The target is a BON domain-containing protein from the Terrabacteria group.

Target sequence (residues cited without a prefix): MNTRPSQQPPGHYELRIEGHLSEHWSTWFDGLTLTHADDGTTILRGPVTDQAQLHGLIARIRDLGATLLSVNVSDADS

Starting antibody Fv (heavy chain H: and light chain L:, each numbered sequentially): VH: QITLKESGPTLVKPTQTLTLTCTVSGFSLDDIVLHWIRQPPGKALEWLGVIRPVLGNAYNAAFMSRLTITKDNSKNQVVLTMNNMDPVDTATYYCARFGSYNYDGYYWGQGTLVTVSS VL: DIQMTQSPSSLSASVGDRVTITCKASQDIIFLLAWYQQKPGKAPKLLIYDASTRATGVPDRFSGSGYGTDFTFTISSLQPEDIATYFCQQFLRNPNTFGQGTKLEIK

Co-folded model of the target and the binder:
């Protein structure tokens, strides 16, 4: 097993990026919720259904020239 | 078709300011995410910074005190300005795009060699 | 900054040999890694992006694999025109960082 089980879709994901990205970008990111943290980062949060979607979201962050700080799987209530 | 072409001086004296331009065709500067990268002779590439329309510019901390990236929409150019040049800054300078911005992948300019010497 | 450690620094092989080059990231970069070929005096040429996807027009003897921190680039059957320096680039964070390169020579 060469995969990281906690990062395999489907699941609820949190993608944290450096910088401020306003919530109207939510549609650009497949409807993920955008939240600004006090430390100046943006957290994209929501369900991800498969690997292709996860890779597409990460590619869109790269297309903005952004720094991706973390990718985590979370429970819906965590 | 997207193309990137660097231009500017090939010889700069120590302490002078370097100004390089990257002429962009086939893509809107309003949406441009463009990186500047250099390669000292025989060494690894070094990332300098990025101009970004949404998130604002970011710079490598090692250069940020003397580095500015701007754009000139009227000339379809992205401009690198680097103050206080030193012989260790001798390198080939590239502008580049990375990713699937228009679904075609990665683009590099041809590069321009800048020599810093007396 | 994310450090990219590439090995070997140089490699000499015969035509037809299988060549393997590795990059190790100092922290998890997921799949955000590209492999380049660079010939003297030329801009880097993209071979592999997103760790394993060949760029358009790149021969299928070139391949990449890996996820997380350990990445491998392979030339399945070395050709004379493959003499070049090969290096990786991580795209997770700014500053983007590059491997030091592997100079590949033909015996």
């Amino acid at each position: 097993m060469n995969t990281r089980p906690s990062q395999q879709p489907p699941g609820h994901y949190e993608l944290r990026i450096e910088g401020h990205l306003s919530e109207h970008w939510s549609t650009w990111f497949d409807g993920l919720t955008l939240t600004h943290a006090d430390d100046g980062t943006t957290i994209l949060r929501g369900p991800v259904t498969d690997q292709a979607q996860l890779h597409g979201l990460i590619a869109r962050i790269r297309d903005l020239g952004a720094t991706l700080l973390s990718v985590n799987v979370s429970d819906a209530d965590s | 078709q997207i193309t990137l072409k660097e231009s500017g001086p090939t010889l700069v004296k120590p302490t002078q300011t370097l100004t390089l331009t990257c002429t962009v065709s086939g893509f809107s500067l309003d949406d441009i995410v463009l990186h500047w990268i250099r390669q000292p002779p025989g060494k690894a590439l070094e990332w300098l910074g990025v101009i970004r329309p949404v998130l604002g510019n970011a710079y490598n901390a090692a250069f940020m005190s003397r580095l500015t990236i701007t754009k000139d929409n009227s000339k379809n150019q992205v401009v690198l300005t680097m103050n206080n040049m030193d012989p260790v800054d001798t390198a080939t300078y590239y502008c580049a795009r990375f990713g699937s911005y228009n679904y075609d992948g990665y683009y590099w300019g041809q590069g321009t060699l800048v020599t810093v010497s007396s | 900054d994310i450090q990219m450690t590439q090995s070997p620094s140089s490699l000499s092989a015969s035509v037809g040999d299988r060549v393997t080059i590795t990059c190790k990231a100092s922290q998890d970069i997921i799949f955000l890694l590209a492999w380049y070929q660079q010939k003297p005096g030329k801009a880097p040429k993209l071979l592999i992006y997103d760790a394993s996807t060949r760029a358009t027009g790149v021969p299928d003897r070139f391949s990449g694999s890996g996820y997380g921190t350990d990445f491998t680039f392979t030339i399945s059957s070395l050709q004379p025109e493959d003499i070049a320096t090969y290096f990786c680039q991580q795209f997770l964070r700014n500053p983007n960082t590059f491997g030091q390169g592997t100079k590949l020579e033909i015996k």

All structures and outcomes here are computed predictions rather than measurements, so real binding may differ.

## Variant 1

Q: In CDR-H2, H:R52 rests against target G65 and hydrogen-bonds to its backbone. In CDR-L3, L:R93 contacts T67 and L69 and bonds to the L69 backbone. What does H:R52->F / L:R93->L do?

A: Predicted affinity decreases sharply, and no reliable binding pose emerges. Neither hydrophobic replacement can donate a side-chain hydrogen bond, a plausible cause, though their effects cannot be separated.

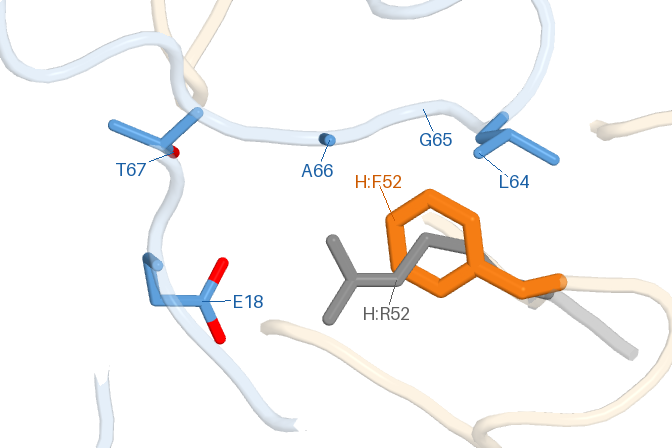
H:R52->F is overlaid on the incumbent's pose near target G65 and T67, with the old side chain gray, the new one orange and the target blue. These views use one predicted model apiece and draw its polar contacts as dashes; the text goes by what most predictions agree on, which may be fewer bonds.

## Variant 2

Q: H:S100 in CDR-H3 bonds through its backbone to target D63. In CDR-L1, L:F31 touches helix residues H55 and I58, while L:L32 touches I58 and R62. How does H:S100->K / L:F31->S / L:L32->D fare?

A: It is predicted to be neutral, so the starting design remains the incumbent. The D63 bond persists, L:S31 hydrogen-bonds to H55, and L:D32 forms a salt bridge with R62 while still touching I58. New polar contacts may offset lost hydrophobic packing.

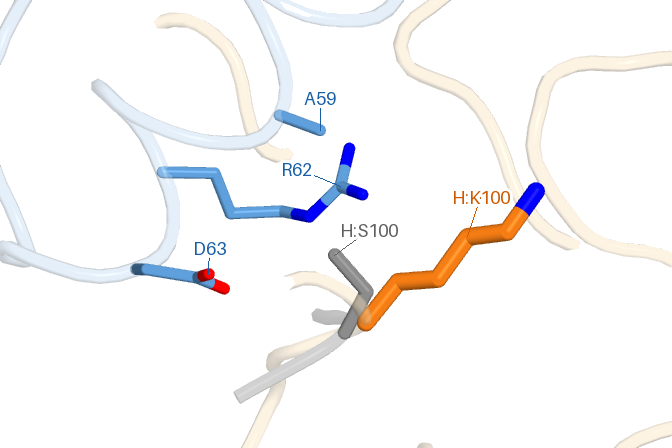
H:S100->K is shown with target A59, R62 and D63.

## Variant 3

Q: H:V50 in CDR-H2 grazes target G65, L:F31 lies against H55 and I58, and L:R93 engages T67 and L69. What follows from H:V50->Y / L:F31->S / L:R93->I?

A: The variant underperforms badly in silico and cannot be placed with confidence. Since L:F31->S is tolerated in variant 2, albeit with different partners, suspicion falls on the bulky tyrosine or the loss of L:R93.

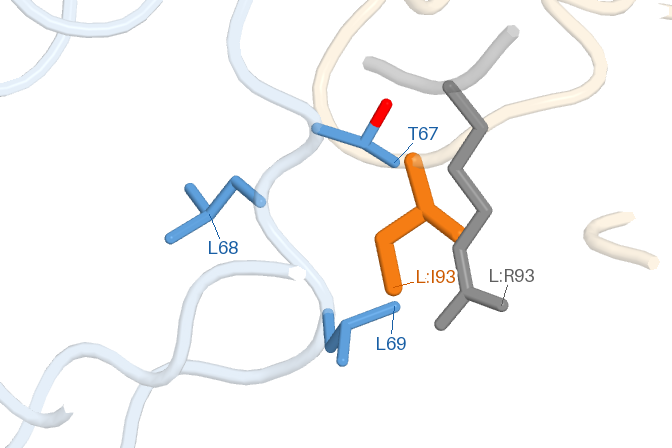
L:R93->I is shown with target T67, L68 and L69.

## Variant 4

Q: L:L32 sits against target I58 and R62. What is the effect of L:L32->Y alone?

A: The mutation is predicted to be deleterious, and the pose becomes uncertain. The smaller aspartate is accommodated in variant 2, which suggests that a tyrosine ring is too large for this spot against the helix.

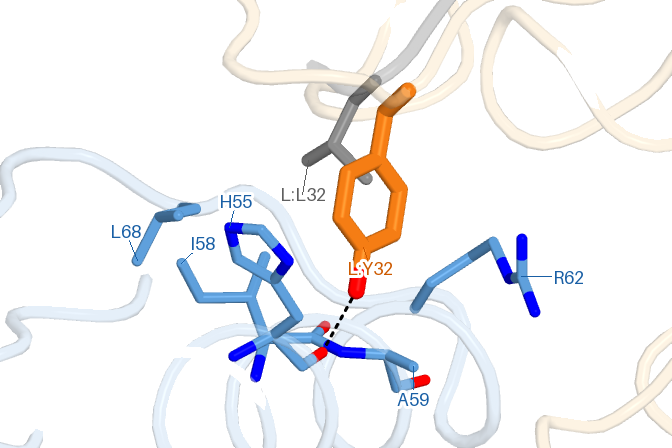
L:L32->Y is shown with target H55, I58 and R62.

## Variant 5

Q: H:V33 in CDR-H1 touches target L64, and H:R52 bonds to the backbone of neighbouring G65. What happens with H:V33->L / H:R52->S?

A: There is a large decrease in predicted affinity, with no dependable pose. Serine is probably too short to replace the arginine's bond, and leucine may crowd L64.

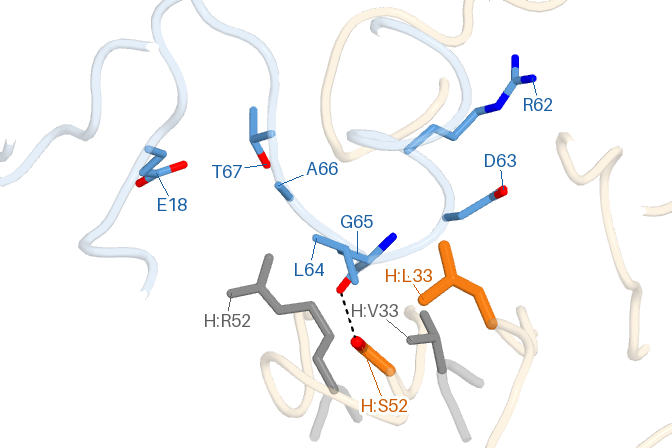
H:V33->L / H:R52->S is shown with target D63, L64 and G65.

## Variant 6

Q: How does H:V33->N / H:R52->Y, at the same two contacts with target L64 and G65, compare with the incumbent?

A: It is predicted to be strongly deleterious, and its placement is unresolved. Asparagine puts a polar amide beside a hydrophobic residue, while a rigid tyrosine may fail to reach the backbone as arginine does. Either could be responsible.

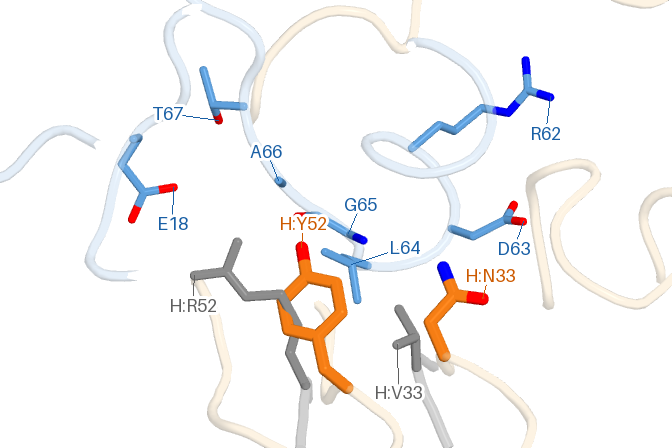
H:V33->N / H:R52->Y is overlaid on the incumbent's pose near target L64 and G65.

## Variant 7

Q: H:R52 bonds to target G65, H:Y106 in CDR-H3 only brushes R62, and L:I30 in CDR-L1 contacts I58 and V71. What comes of H:R52->K / H:Y106->W / L:I30->T?

A: Predicted affinity is essentially unchanged, and the incumbent stays. H:K52 touches G65 without the hydrogen bond, H:W106 still brushes R62, and L:T30 has no stable contact. Nearby, H:L55 gains contacts with target G19 and H20, perhaps compensating. At H:52, a long, positive side chain may matter more than the bond itself.

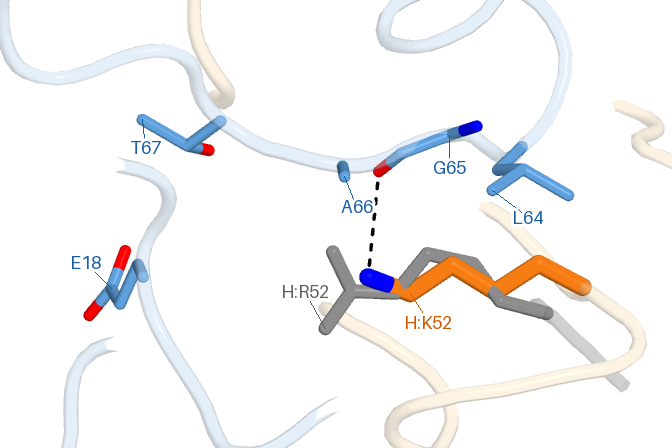
H:R52->K is shown with target E18, G65 and T67.

## Variant 8

Q: H:Y101 in CDR-H3 grazes target D63, L:D50 in CDR-L2 forms a salt bridge with R62, and L:N94 in CDR-L3 hydrogen-bonds to G65 and T67. What does H:Y101->I / L:D50->P / L:N94->D do?

A: It underperforms in silico, leaving no trustworthy pose. Proline cannot make the salt bridge, and aspartate lacks asparagine's side-chain hydrogen-bond donor. Both are plausible costs, but no mutation is isolated.

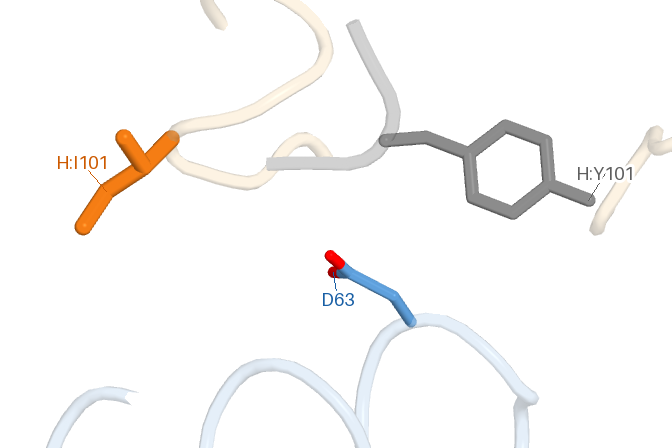
H:Y101->I is overlaid on the incumbent's pose beside target D63.

## Variant 9

Q: What if the valine touching target L64 changes on its own, in H:V33->F?

A: Predicted affinity decreases, and the binding mode is unclear. As with leucine in variant 5, the likely difficulty is limited room beside L64.

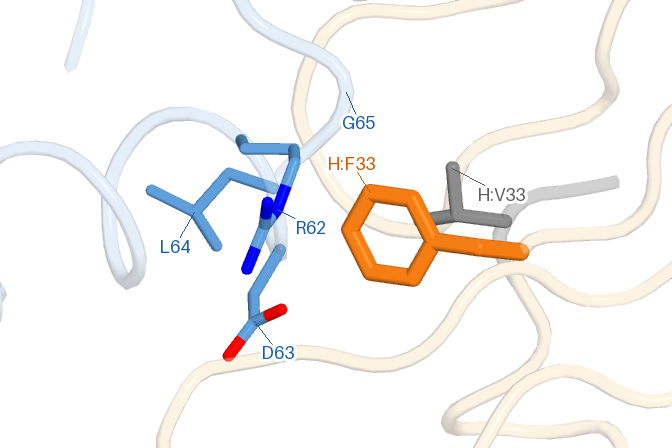
H:V33->F is shown with target D63, L64 and G65.

## Variant 10

Q: L:D28 in CDR-L1 has no stable target contact, while L:L92 in CDR-L3 lies against target L68 and pairs with it backbone to backbone. How does L:D28->I / L:L92->I fare?

A: This pair outperforms the starting design in silico and becomes the incumbent. L:I92 keeps both interactions with L68, and L:I28 just reaches target N2. These small contact changes do not explain the gain or show which mutation supplies it.

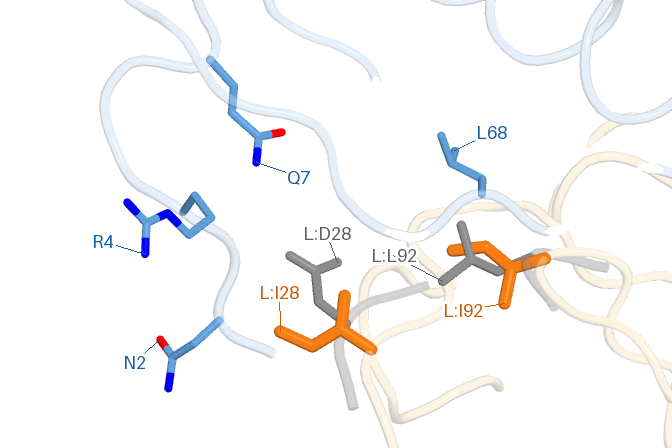
L:D28->I / L:L92->I is shown with target N2, R4 and L68.

## Variant 11

Q: In the new incumbent, H:V33 touches target L64 and H:Y101 leans on W28. What is the result of H:V33->T / H:Y101->H?

A: The combination is predicted to be deleterious. H:T33 keeps the L64 contact and adds a hydrogen bond to the D63 backbone, but H:H101 leaves W28 and only grazes D63. Lost aromatic packing, or the cost of burying a hydroxyl, may outweigh the extra bond.

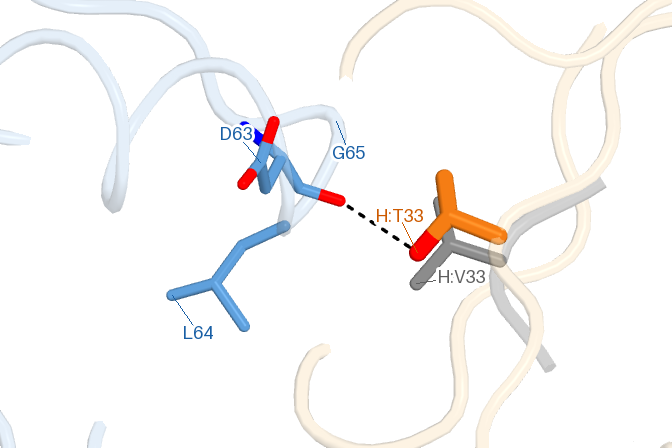
H:V33->T is shown with target D63, L64 and G65.

## Variant 12

Q: H:S100 now hydrogen-bonds to target R62, besides bonding through its backbone to D63. What does H:S100->I change?

A: Predicted affinity increases, and the mutation is carried forward. The R62 bond disappears, the D63 bond remains, and L:Y67 gains a contact with target P5. The hydroxyl seems dispensable. Isoleucine may cover the helix surface better or steady the loop, though the contacts do not settle this.

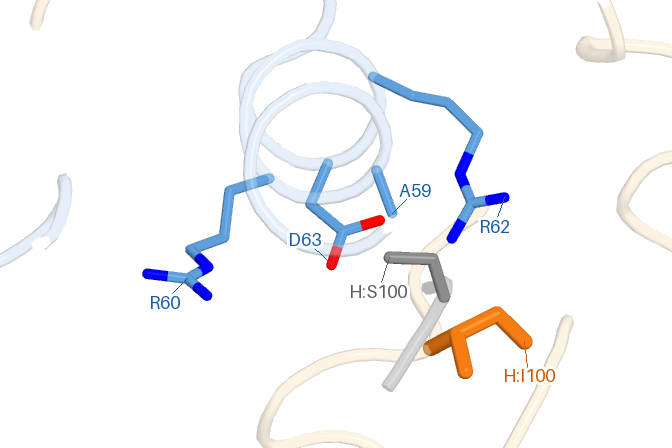
H:S100->I is shown with target A59, R62 and D63.

## Variant 13

Q: In this incumbent, H:Y106 hydrogen-bonds to target R62. What happens when H:Y106->D places a negative charge there?

A: Predicted affinity decreases steeply. H:D106 hardly reaches R62, the salt bridge from L:D50 to R62 is lost, and L:I30 leaves I58. Aspartate is probably too short and may disturb the existing charge pair. Tryptophan's tolerance in variant 7 also points to a need for aromatic bulk.

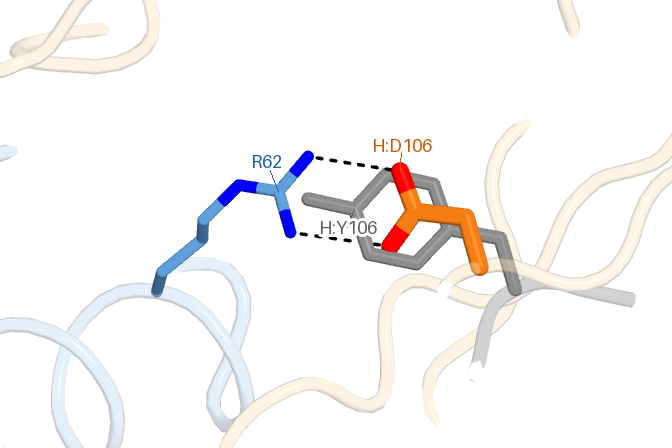
H:Y106->D is shown with target R62.

## Variant 14

Q: H:V54 in CDR-H2 touches target L21 and W25, L:I30 touches I58, and L:T53 in CDR-L2 has no lasting contact. How does H:V54->E / L:I30->L / L:T53->N compare?

A: The set is predicted to be beneficial and gives the new incumbent. H:E54 retains the packing and adds hydrogen bonds to W25 and to the side chain and backbone of S22. L:L30 still touches I58, and L:N53 remains unengaged.

Elsewhere, H:L55 gains contacts with target I17 and H20, and H:Y106 settles against R62, while H:R52 loses its G65 packing and H:Y101 a backbone bond to D63. The glutamate's new bonds are a plausible source of the gain, but it is not tested alone.

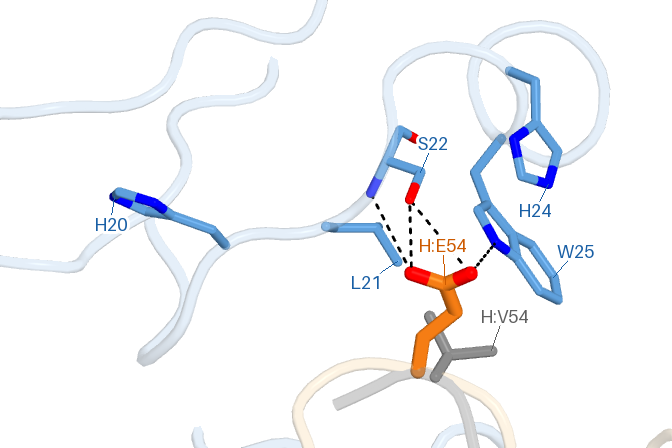
H:V54->E is shown with target L21, S22 and W25.

## Variant 15

Q: H:E54 engages target L21, S22 and W25, H:Y103 in CDR-H3 brushes R62, and L:F31 covers H55 and I58. What follows from H:E54->T / H:Y103->F / L:F31->N?

A: In silico, it underperforms the incumbent. H:T54 keeps only the W25 packing, H:F103 has no stable contact, and L:N31 merely skims H55. New contacts from H:D31 and H:P53 to W25, and from H:R52 to G65, apparently cannot replace the lost hydrogen bonds and aromatic packing.

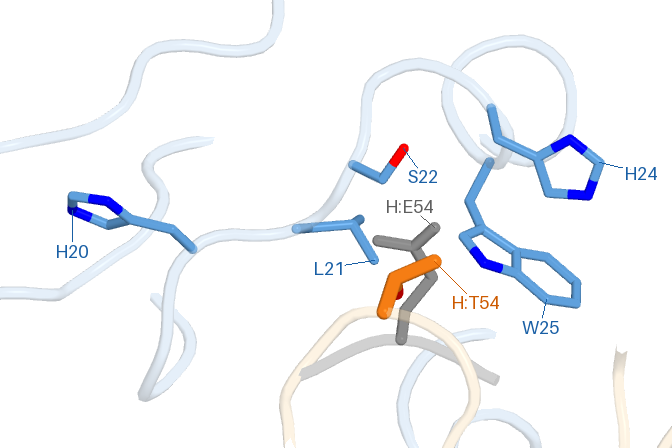
H:E54->T is shown with target L21, S22 and W25.

## The overall best design

Variant 14 ranks highest, with predicted affinity far above that of the start and a moderately confident modelled interface. It carries H:V54->E / H:S100->I / L:D28->I / L:I30->L / L:T53->N / L:L92->I.

Final sequence: VH: QITLKESGPTLVKPTQTLTLTCTVSGFSLDDIVLHWIRQPPGKALEWLGVIRPELGNAYNAAFMSRLTITKDNSKNQVVLTMNNMDPVDTATYYCARFGIYNYDGYYWGQGTLVTVSS VL: DIQMTQSPSSLSASVGDRVTITCKASQIILFLLAWYQQKPGKAPKLLIYDASNRATGVPDRFSGSGYGTDFTFTISSLQPEDIATYFCQQFIRNPNTFGQGTKLEIK

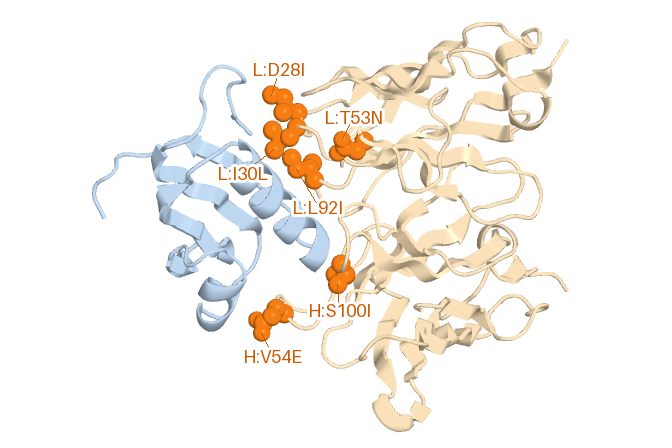
The final complex shows the target in pale blue and the binder in pale orange, with side chains that differ from the start as orange spheres.

## What this target wants

Along the target helix, the predictions favor hydrophobic residues at L:30 to L:32 against I58 and H55, although a serine and aspartate pair making polar contacts is tolerated. They favor surrounding R62 with an acid at L:50 and aromatic rings at H:106 and L:91, with isoleucine at H:100 beside D63 and a compact valine at H:33 against L64.

The following target loop is held largely by hydrogen bonds involving backbone atoms. The favored arrangement has a long, positive side chain at H:52 near G65, L:N94 bonding to G65 and T67, L:R93 against T67, and L:I92 pairing with L68. Around target I17 to W25, it has H:L55 for packing and H:E54 to accept hydrogen bonds.

The predictions disfavor aromatic rings at H:33 or L:32 and aspartate at H:106. Uncharged replacements for H:R52 or L:R93 also look costly, though that evidence comes only from combined mutations.